Substitutions in a minibinder against a putative viral metal-chelating protein

The target is a putative zinc- or iron-chelating protein from a viral metagenome, or possibly one domain of it: MKRTGKCKKCGNCCRQLKFFFPEGLLKNREFVEFYEARGCEVKKSERMEGHIMVMIPFPCPHLKGDLCGIQNRKPRACRNAPKNPWDHEGLDCGFKWKGEDA

The starting design is a 75-residue minibinder: SRRRMKEKIAVLKAEARRNGSEVARSLIKLLNMVARAEDDDDIMSLLQIVKQYTFYFRGTPVARPLRALIDFIQQ

Modelled complex:
Amino acid sequence: MKRTGKCKKCGNCCRQLKFFFPEGLLKNREFVEFYEARGCEVKKSERMEGHIMVMIPFPCPHLKGDLCGIQNRKPRACRNAPKNPWDHEGLDCGFKWKGEDA
Amino acid sequence: SRRRMKEKIAVLKAEARRNGSEVARSLIKLLNMVARAEDDDDIMSLLQIVKQYTFYFRGTPVARPLRALIDFIQQ
């Protein structure tokens, strides 16, 4: 897939961390309960086939309003985000992926 | 080399198929994504997820080819 669109300066990617696990863990009540109790979203990933996405609420310490406060020294991973379709999965983001129209 | 990586992926996928577990099927889907990756940054992004599978397959025949693939990508 090819990335399209542009950043709409929403700040949403800076308010969460995302992890992927084998999809069979949706059946593991203890696993799901642990993350949901801490306010995490746990659901089957649409973009990482065979996996679940765990999205952890986590405001970045450098977030100022809806913008990064360290724009001049952003880590490369943040500067290039979203590099892959699953990086911003589940977020309302200005970047989209070819073959995926809102 | 991408050719050598794909060869190691094929060996690992064969072992994962023999395992047959639901976790092994998820690993196969992930390895297909690694094989299709267009550049090294995409491969490295996927590698962190691939590494998680060492916990699931410890002490199984999947462990050795899995470690071999991980070590190859990190070099």
């Amino acid at each position: 897939m090819k990335r399209t669109g542009k950043c709409k300066k929403c700040g949403n990617c800076c308010r969460q961390l995302k992890f992927f696990f084998p999809e069979g863990l949706l059946k593991n009540r203890e696993f799901v309960e642990f993350y949901e109790a801490r306010g995490c979203e746990v659901k089957k990933s649409e973009r990482m086939e065979g996996h679940i996405m765990v999205m952890i609420p986590f405001p970045c310490p450098h977030l100022k309003g809806d913008l990064c406060g360290i724009q001049n020294r952003k880590p490369r991973a943040c500067r290039n985000a979203p590099k892959n379709p699953w990086d911003h999965e589940g977020l309302d983001c200005g970047f989209k992926w070819k073959g995926e129209d809102a | 080399s991408r050719r050598r990586m794909k060869e190691k992926i094929a060996v690992l996928k064969a072992e994962a198929r023999r395992n047959g577990s639901e976790v092994a099927r998820s690993l196969i889907k992930l390895l297909n994504m690694v094989a299709r990756a267009e550049d090294d940054d995409d491969i490295m992004s996927l590698l962190q997820i691939v590494k998680q599978y060492t916990f699931y397959f410890r002490g199984t025949p999947v462990a050795r080819p899995l470690r071999a693939l991980i070590d190859f990508i990190q070099q």

All structures and binding effects described here are computed, not measured in a laboratory.

The site on the target includes strand residues Phe20, Pro22 and His51, a loop running from Arg47 to Gly50, and a stretch carrying Arg76, Lys83 and Trp86. The binder meets it with its second and third helices and the loop between them. Each trial makes one substitution in the parent sequence, meaning the best design so far.

Taken on its own, Ser26Lys appears to disfavor binding in the prediction. Ser26, on the binder's second helix, packs against target Pro22 and hydrogen-bonds to the backbone of target Gly50. With lysine, the complex cannot be placed reliably, so its contacts are unknown. A long, charged side chain probably cannot stand in for a small hydroxyl so close to the target backbone. Serine stays.

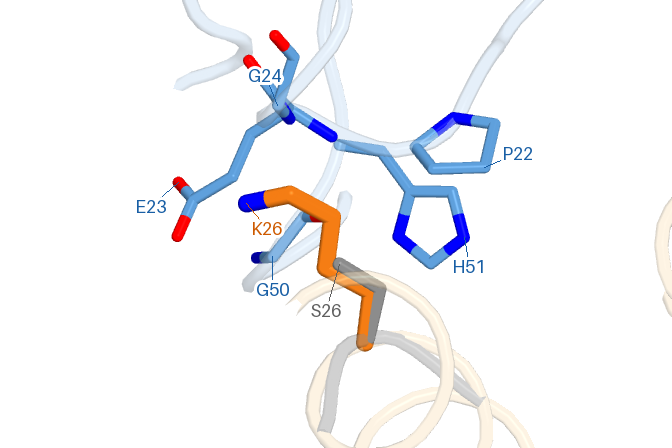
Ser26Lys, laid onto the parent's pose near target Pro22, Gly50 and His51, with the old side chain gray, the new one orange and target residues blue. Only one of the repeated predictions is pictured each time, with dashes for its possible hydrogen bonds; the text follows the consensus of the predictions, so the two can differ.

Our model estimates that Asp42Gly boosts binding. Asp42, on the third helix, forms a salt bridge with target Lys83, which glycine only grazes. Elsewhere, binder Lys29 gains a salt bridge and binder Met33 gains packing, both with target Glu49, while binder Leu46 loses touch with target Met48. Removing the side chain may let the binder settle a little differently, in a way that outweighs the lost ion pair. Gly42 joins the parent sequence.

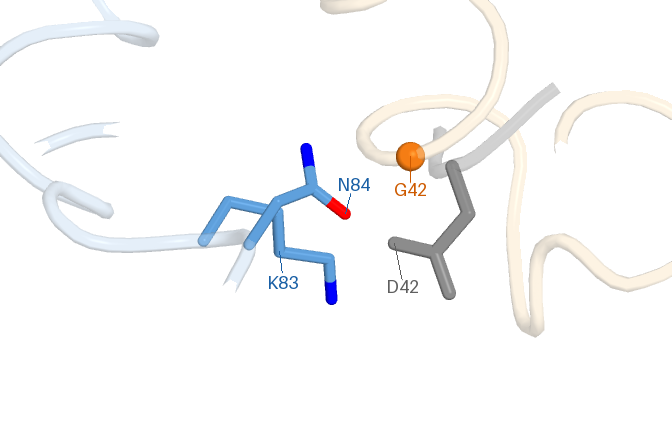
Asp42Gly beside target Lys83 and Asn84.

If Ser45His is introduced, the predicted verdict for binding is impairment. Ser45, one turn further along the third helix, hydrogen-bonds to target Asn84. Histidine gives up that bond and leans on target Lys83, which seems a poor exchange for a short, directed polar contact. The substitution is dropped.

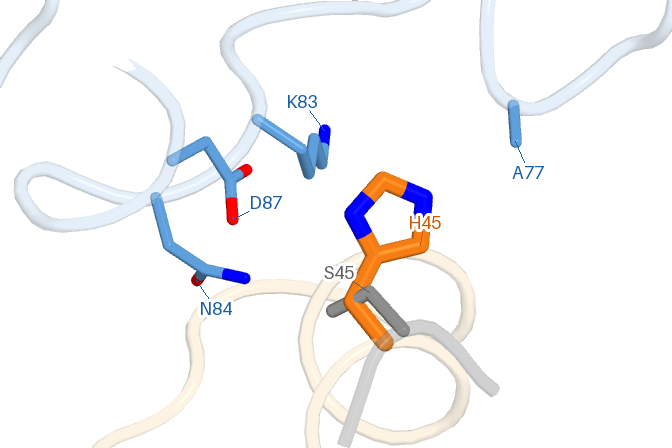
Ser45His among target Ala77, Lys83, Asn84 and Asp87.

The Ser26Gly variant is predicted to be a much worse binder than the parent sequence, and no trustworthy pose emerges for it. Glycine has no side chain to pack on target Pro22 or reach the backbone of target Gly50, and it may also loosen the helix. Since both a larger and a smaller residue fare worse, the position likely depends on serine's hydroxyl as well as its size. Ser26 remains.

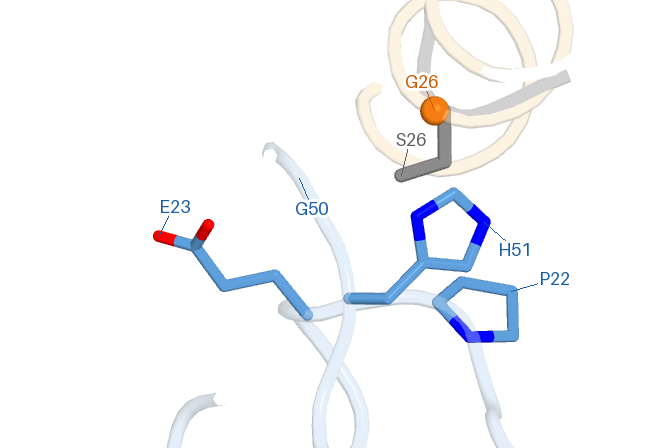
Ser26Gly near target Pro22, Gly50 and His51.

For Met33Tyr, the computed result is a large improvement. Met33, on the second helix, packs against target Met48, Glu49 and Trp86. Tyrosine keeps the packing on Met48 and Trp86 and adds hydrogen bonds to the backbone of target Arg47 and Glu49. The ring presumably suits the two hydrophobic side chains while its hydroxyl satisfies exposed polar groups of the loop. Tyr33 is carried forward alongside Gly42.

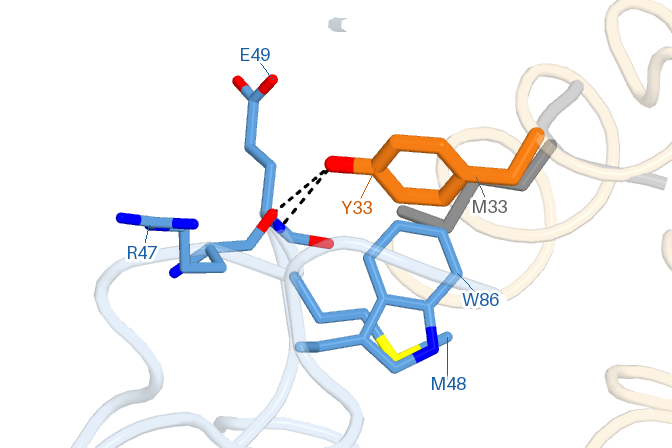
Met33Tyr with target Arg47, Met48, Glu49 and Trp86.

The Asp41Asn variant is expected to bind far more weakly than the parent sequence. Asp41, early in the third helix, forms a salt bridge with target Arg76 and a hydrogen bond with target Asn80. Asparagine loses both and merely packs on target Lys83. Because the two side chains are almost the same size, the negative charge is probably what matters in this basic patch. Aspartate is retained.

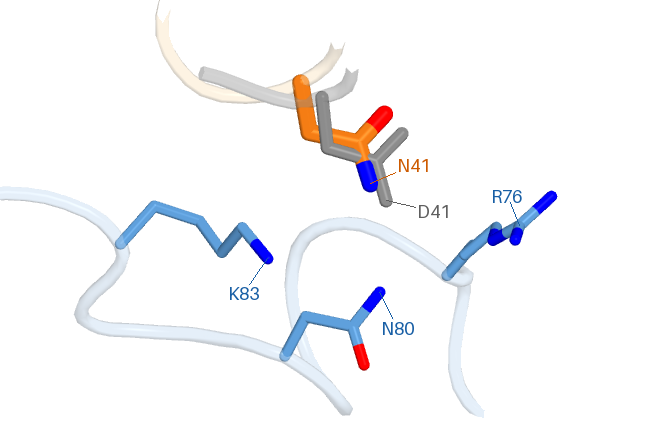
Asp41Asn facing target Arg76, Asn80 and Lys83.

By itself, Tyr56Phe appears to disfavor modelled binding. Tyr56, further along the third helix, packs on target Pro22, and phenylalanine does the same. The contacts do not explain why losing the hydroxyl costs anything. The parent sequence keeps its tyrosine.

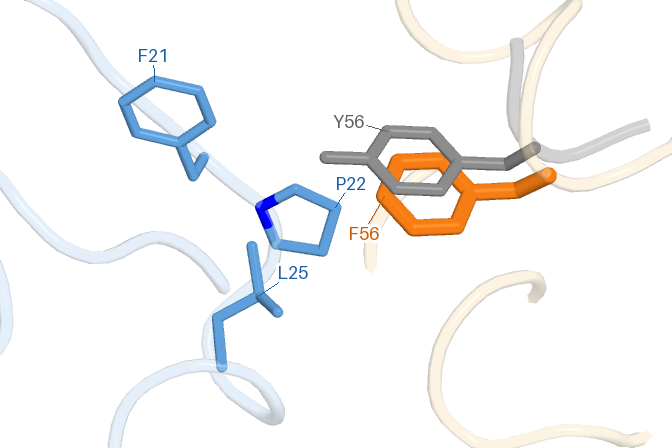
Tyr56Phe beside target Phe21, Pro22 and Leu25.

Our model estimates that Tyr33Gln greatly diminishes binding. Glutamine still touches target Trp86, but tyrosine's packing on target Met48 and both its backbone hydrogen bonds are gone. Binder Ile49 also loses contact with Met48. A flexible amide apparently supplies neither the broad surface nor the fixed geometry of the phenol ring, and it is not adopted.

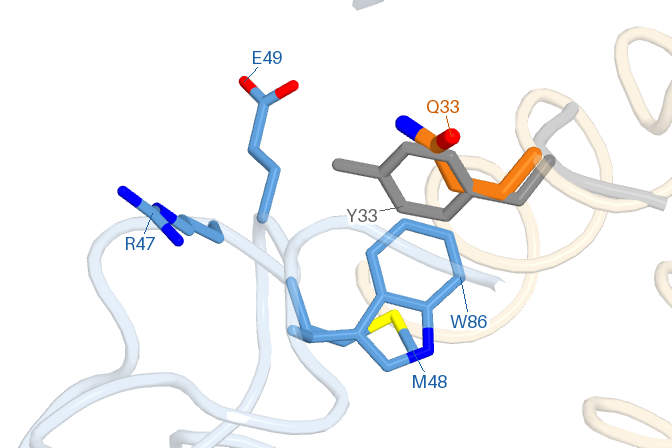
Tyr33Gln with target Arg47, Met48, Glu49 and Trp86.

If Tyr53Trp is introduced, the forecast for binding is severe impairment. Tyr53, on the third helix, packs on target Pro22 and hydrogen-bonds to target His51. The tryptophan variant yields no dependable pose. Its indole is bulkier and carries its polar group in a different place, so it may be unable to serve both partners. Tyr53 stays.

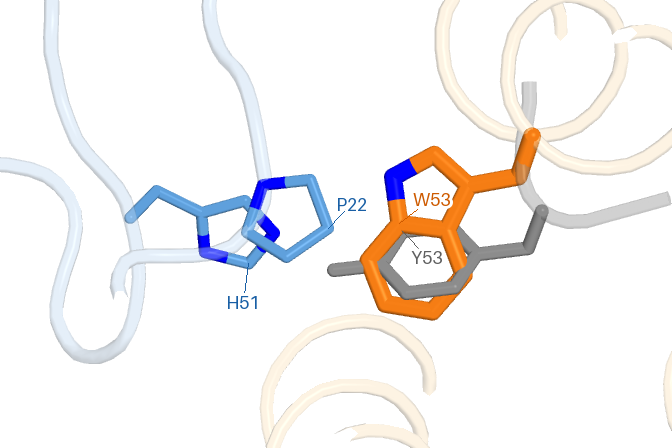
Tyr53Trp, laid onto the parent's pose, near target Pro22 and His51.

The Leu30Tyr variant looks, in the prediction, like a far worse binder than the parent sequence. Leu30, on the second helix, only brushes target Met48 and His51, and with tyrosine the binder's placement becomes uncertain. Light contact need not mean spare room: the ring may crowd the interface or disturb the binder's own packing. Leucine is kept.

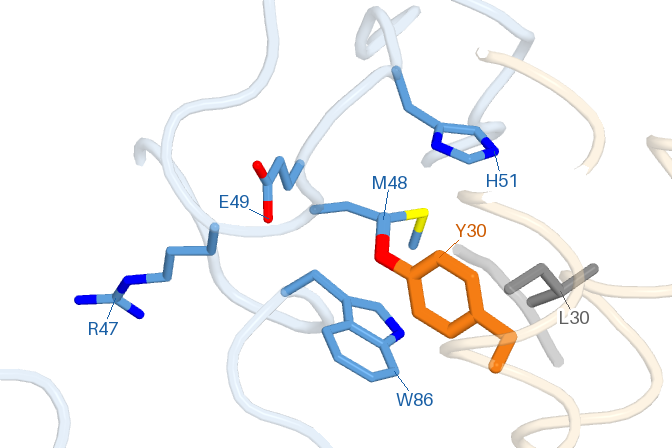
Leu30Tyr near target Met48, Glu49, His51 and Trp86.

For Glu38Ser, the computed result is a setback. Position 38 lies in the loop between the binder's second and third helices, and neither residue makes a lasting contact with the target. Direct contacts therefore offer no explanation, although a change in loop shape or in long-range attraction to the basic target is conceivable. Glu38 remains.

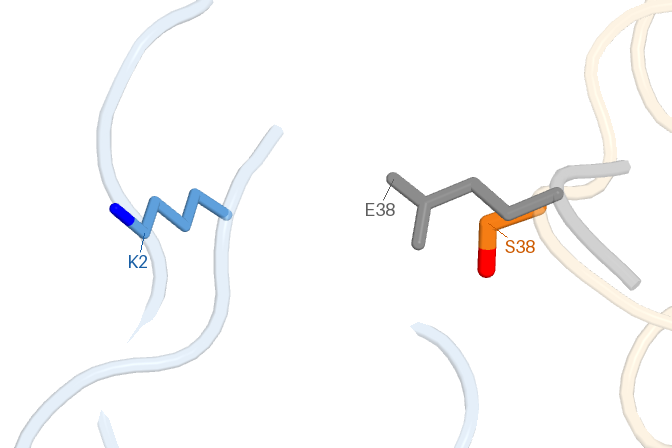
Glu38Ser with target Lys2.

The Asp41Leu variant is expected to show much weaker binding than the parent sequence. Leucine packs against target Arg76, Asn80 and Lys83, but can form neither aspartate's salt bridge to Arg76 nor its hydrogen bond to Asn80. Together with the asparagine result, this suggests that filling the space is no substitute for a carboxylate. Asp41 stays.

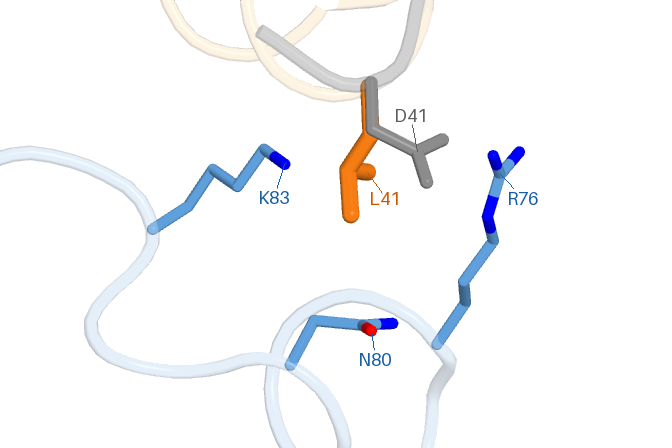
Asp41Leu facing target Arg76, Asn80 and Lys83.

Taken on its own, Ile49Gln appears to be binding-neutral in the calculation. Ile49, on the third helix, packs on target Phe20 and Met48. Glutamine keeps both contacts and adds a hydrogen bond to the Phe20 backbone. That bond may only just repay the cost of bringing a polar group into hydrophobic surroundings. The parent sequence is unchanged.

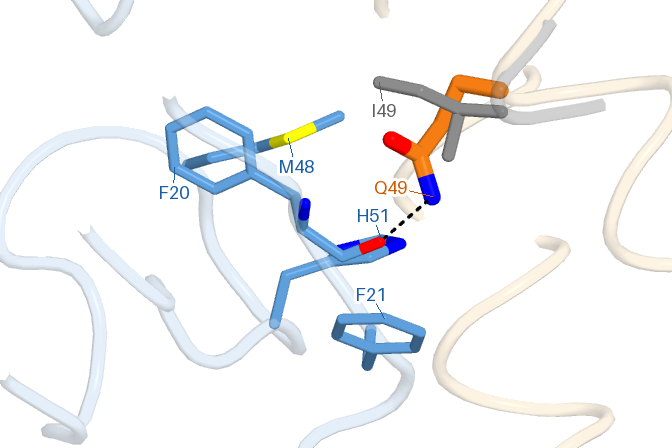
Ile49Gln among target Phe20, Phe21, Met48 and His51.

Our model estimates that Tyr33Ser sharply reduces binding. Serine makes no persistent contact with the target, and binder Ile49 again loses its packing on target Met48. Although serine has a hydroxyl, it is presumably too short to reach the backbone that tyrosine bonds to, or to cover target Met48 and Trp86. It is discarded.

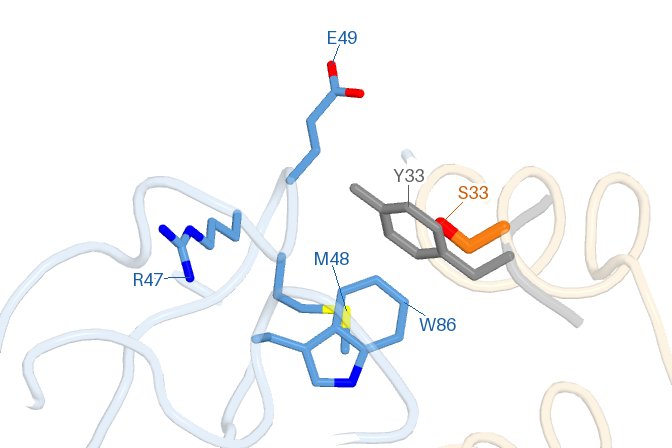
Tyr33Ser with target Arg47, Met48, Glu49 and Trp86.

If Tyr33Arg is introduced, the predicted verdict is strong impairment. Arginine keeps the hydrogen bond to the backbone of target Arg47 and the packing on target Trp86, and gains a salt bridge with target Asp101. However, it loses the bond to target Glu49, and neither it nor binder Ile49 packs on target Met48. Glutamine, serine and arginine all forfeit those Met48 contacts, whereas methionine and tyrosine both pack there, so covering Met48 seems central to this position. Tyrosine is retained.

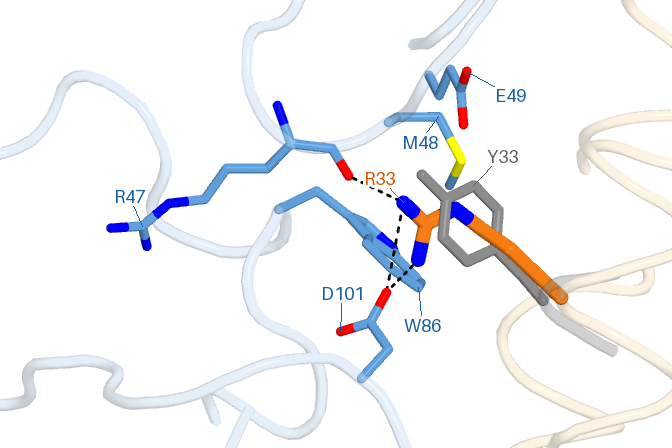
Tyr33Arg with target Arg47, Met48, Glu49, Trp86 and Asp101.

The Ile49Leu variant is predicted to be a better binder than the parent sequence. Leucine preserves isoleucine's packing on target Phe20 and Met48 and also reaches target His51. Branching one carbon further from the backbone probably fits this surface better, without the cost of burying glutamine's amide, and leucine is generally more at home in a helix. Leu49 is carried forward.

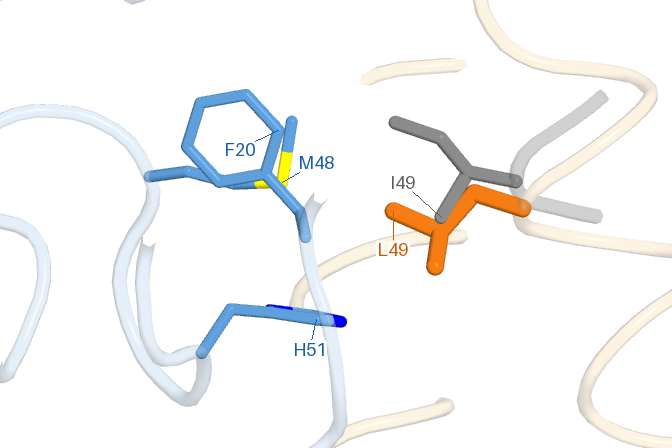
Ile49Leu with target Phe20, Met48 and His51.

The best design overall combines Met33Tyr, Asp42Gly and Ile49Leu. It is predicted to bind far better than the starting design, and its interface is modelled with confidence.

Its sequence is: SRRRMKEKIAVLKAEARRNGSEVARSLIKLLNYVARAEDDDGIMSLLQLVKQYTFYFRGTPVARPLRALIDFIQQ

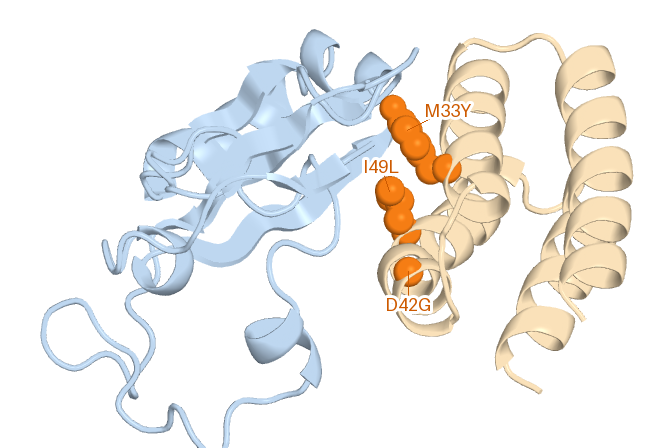
The whole final complex, with the target pale blue, the binder pale orange and the side chains that differ from the start as orange spheres.

What the predictions favor against this target is close hydrophobic packing around its Met48, edged with well-placed polar groups. Binder position 33 does best with tyrosine, which covers target Met48 and Trp86 while bonding to the loop backbone, and position 49 with leucine against target Phe20, Met48 and His51. Position 41 calls for an acidic side chain facing target Arg76 and Asn80. Serines suit positions 26 and 45, where they bond to target Gly50 and Asn84, and tyrosines suit 53 and 56, beside target Pro22. Glycine is preferred to aspartate at 42, and glutamate to serine at 38, though that preference is unexplained.

The predictions argue against added bulk at binder positions 26, 30, 45 and 53, removing the side chain at 26, neutralizing 41, and putting small or flexible polar residues at 33. A salt bridge is no guarantee of predicted benefit: the design improves on losing one at 42, and the one gained at 33 does not make up for what is lost around target Met48.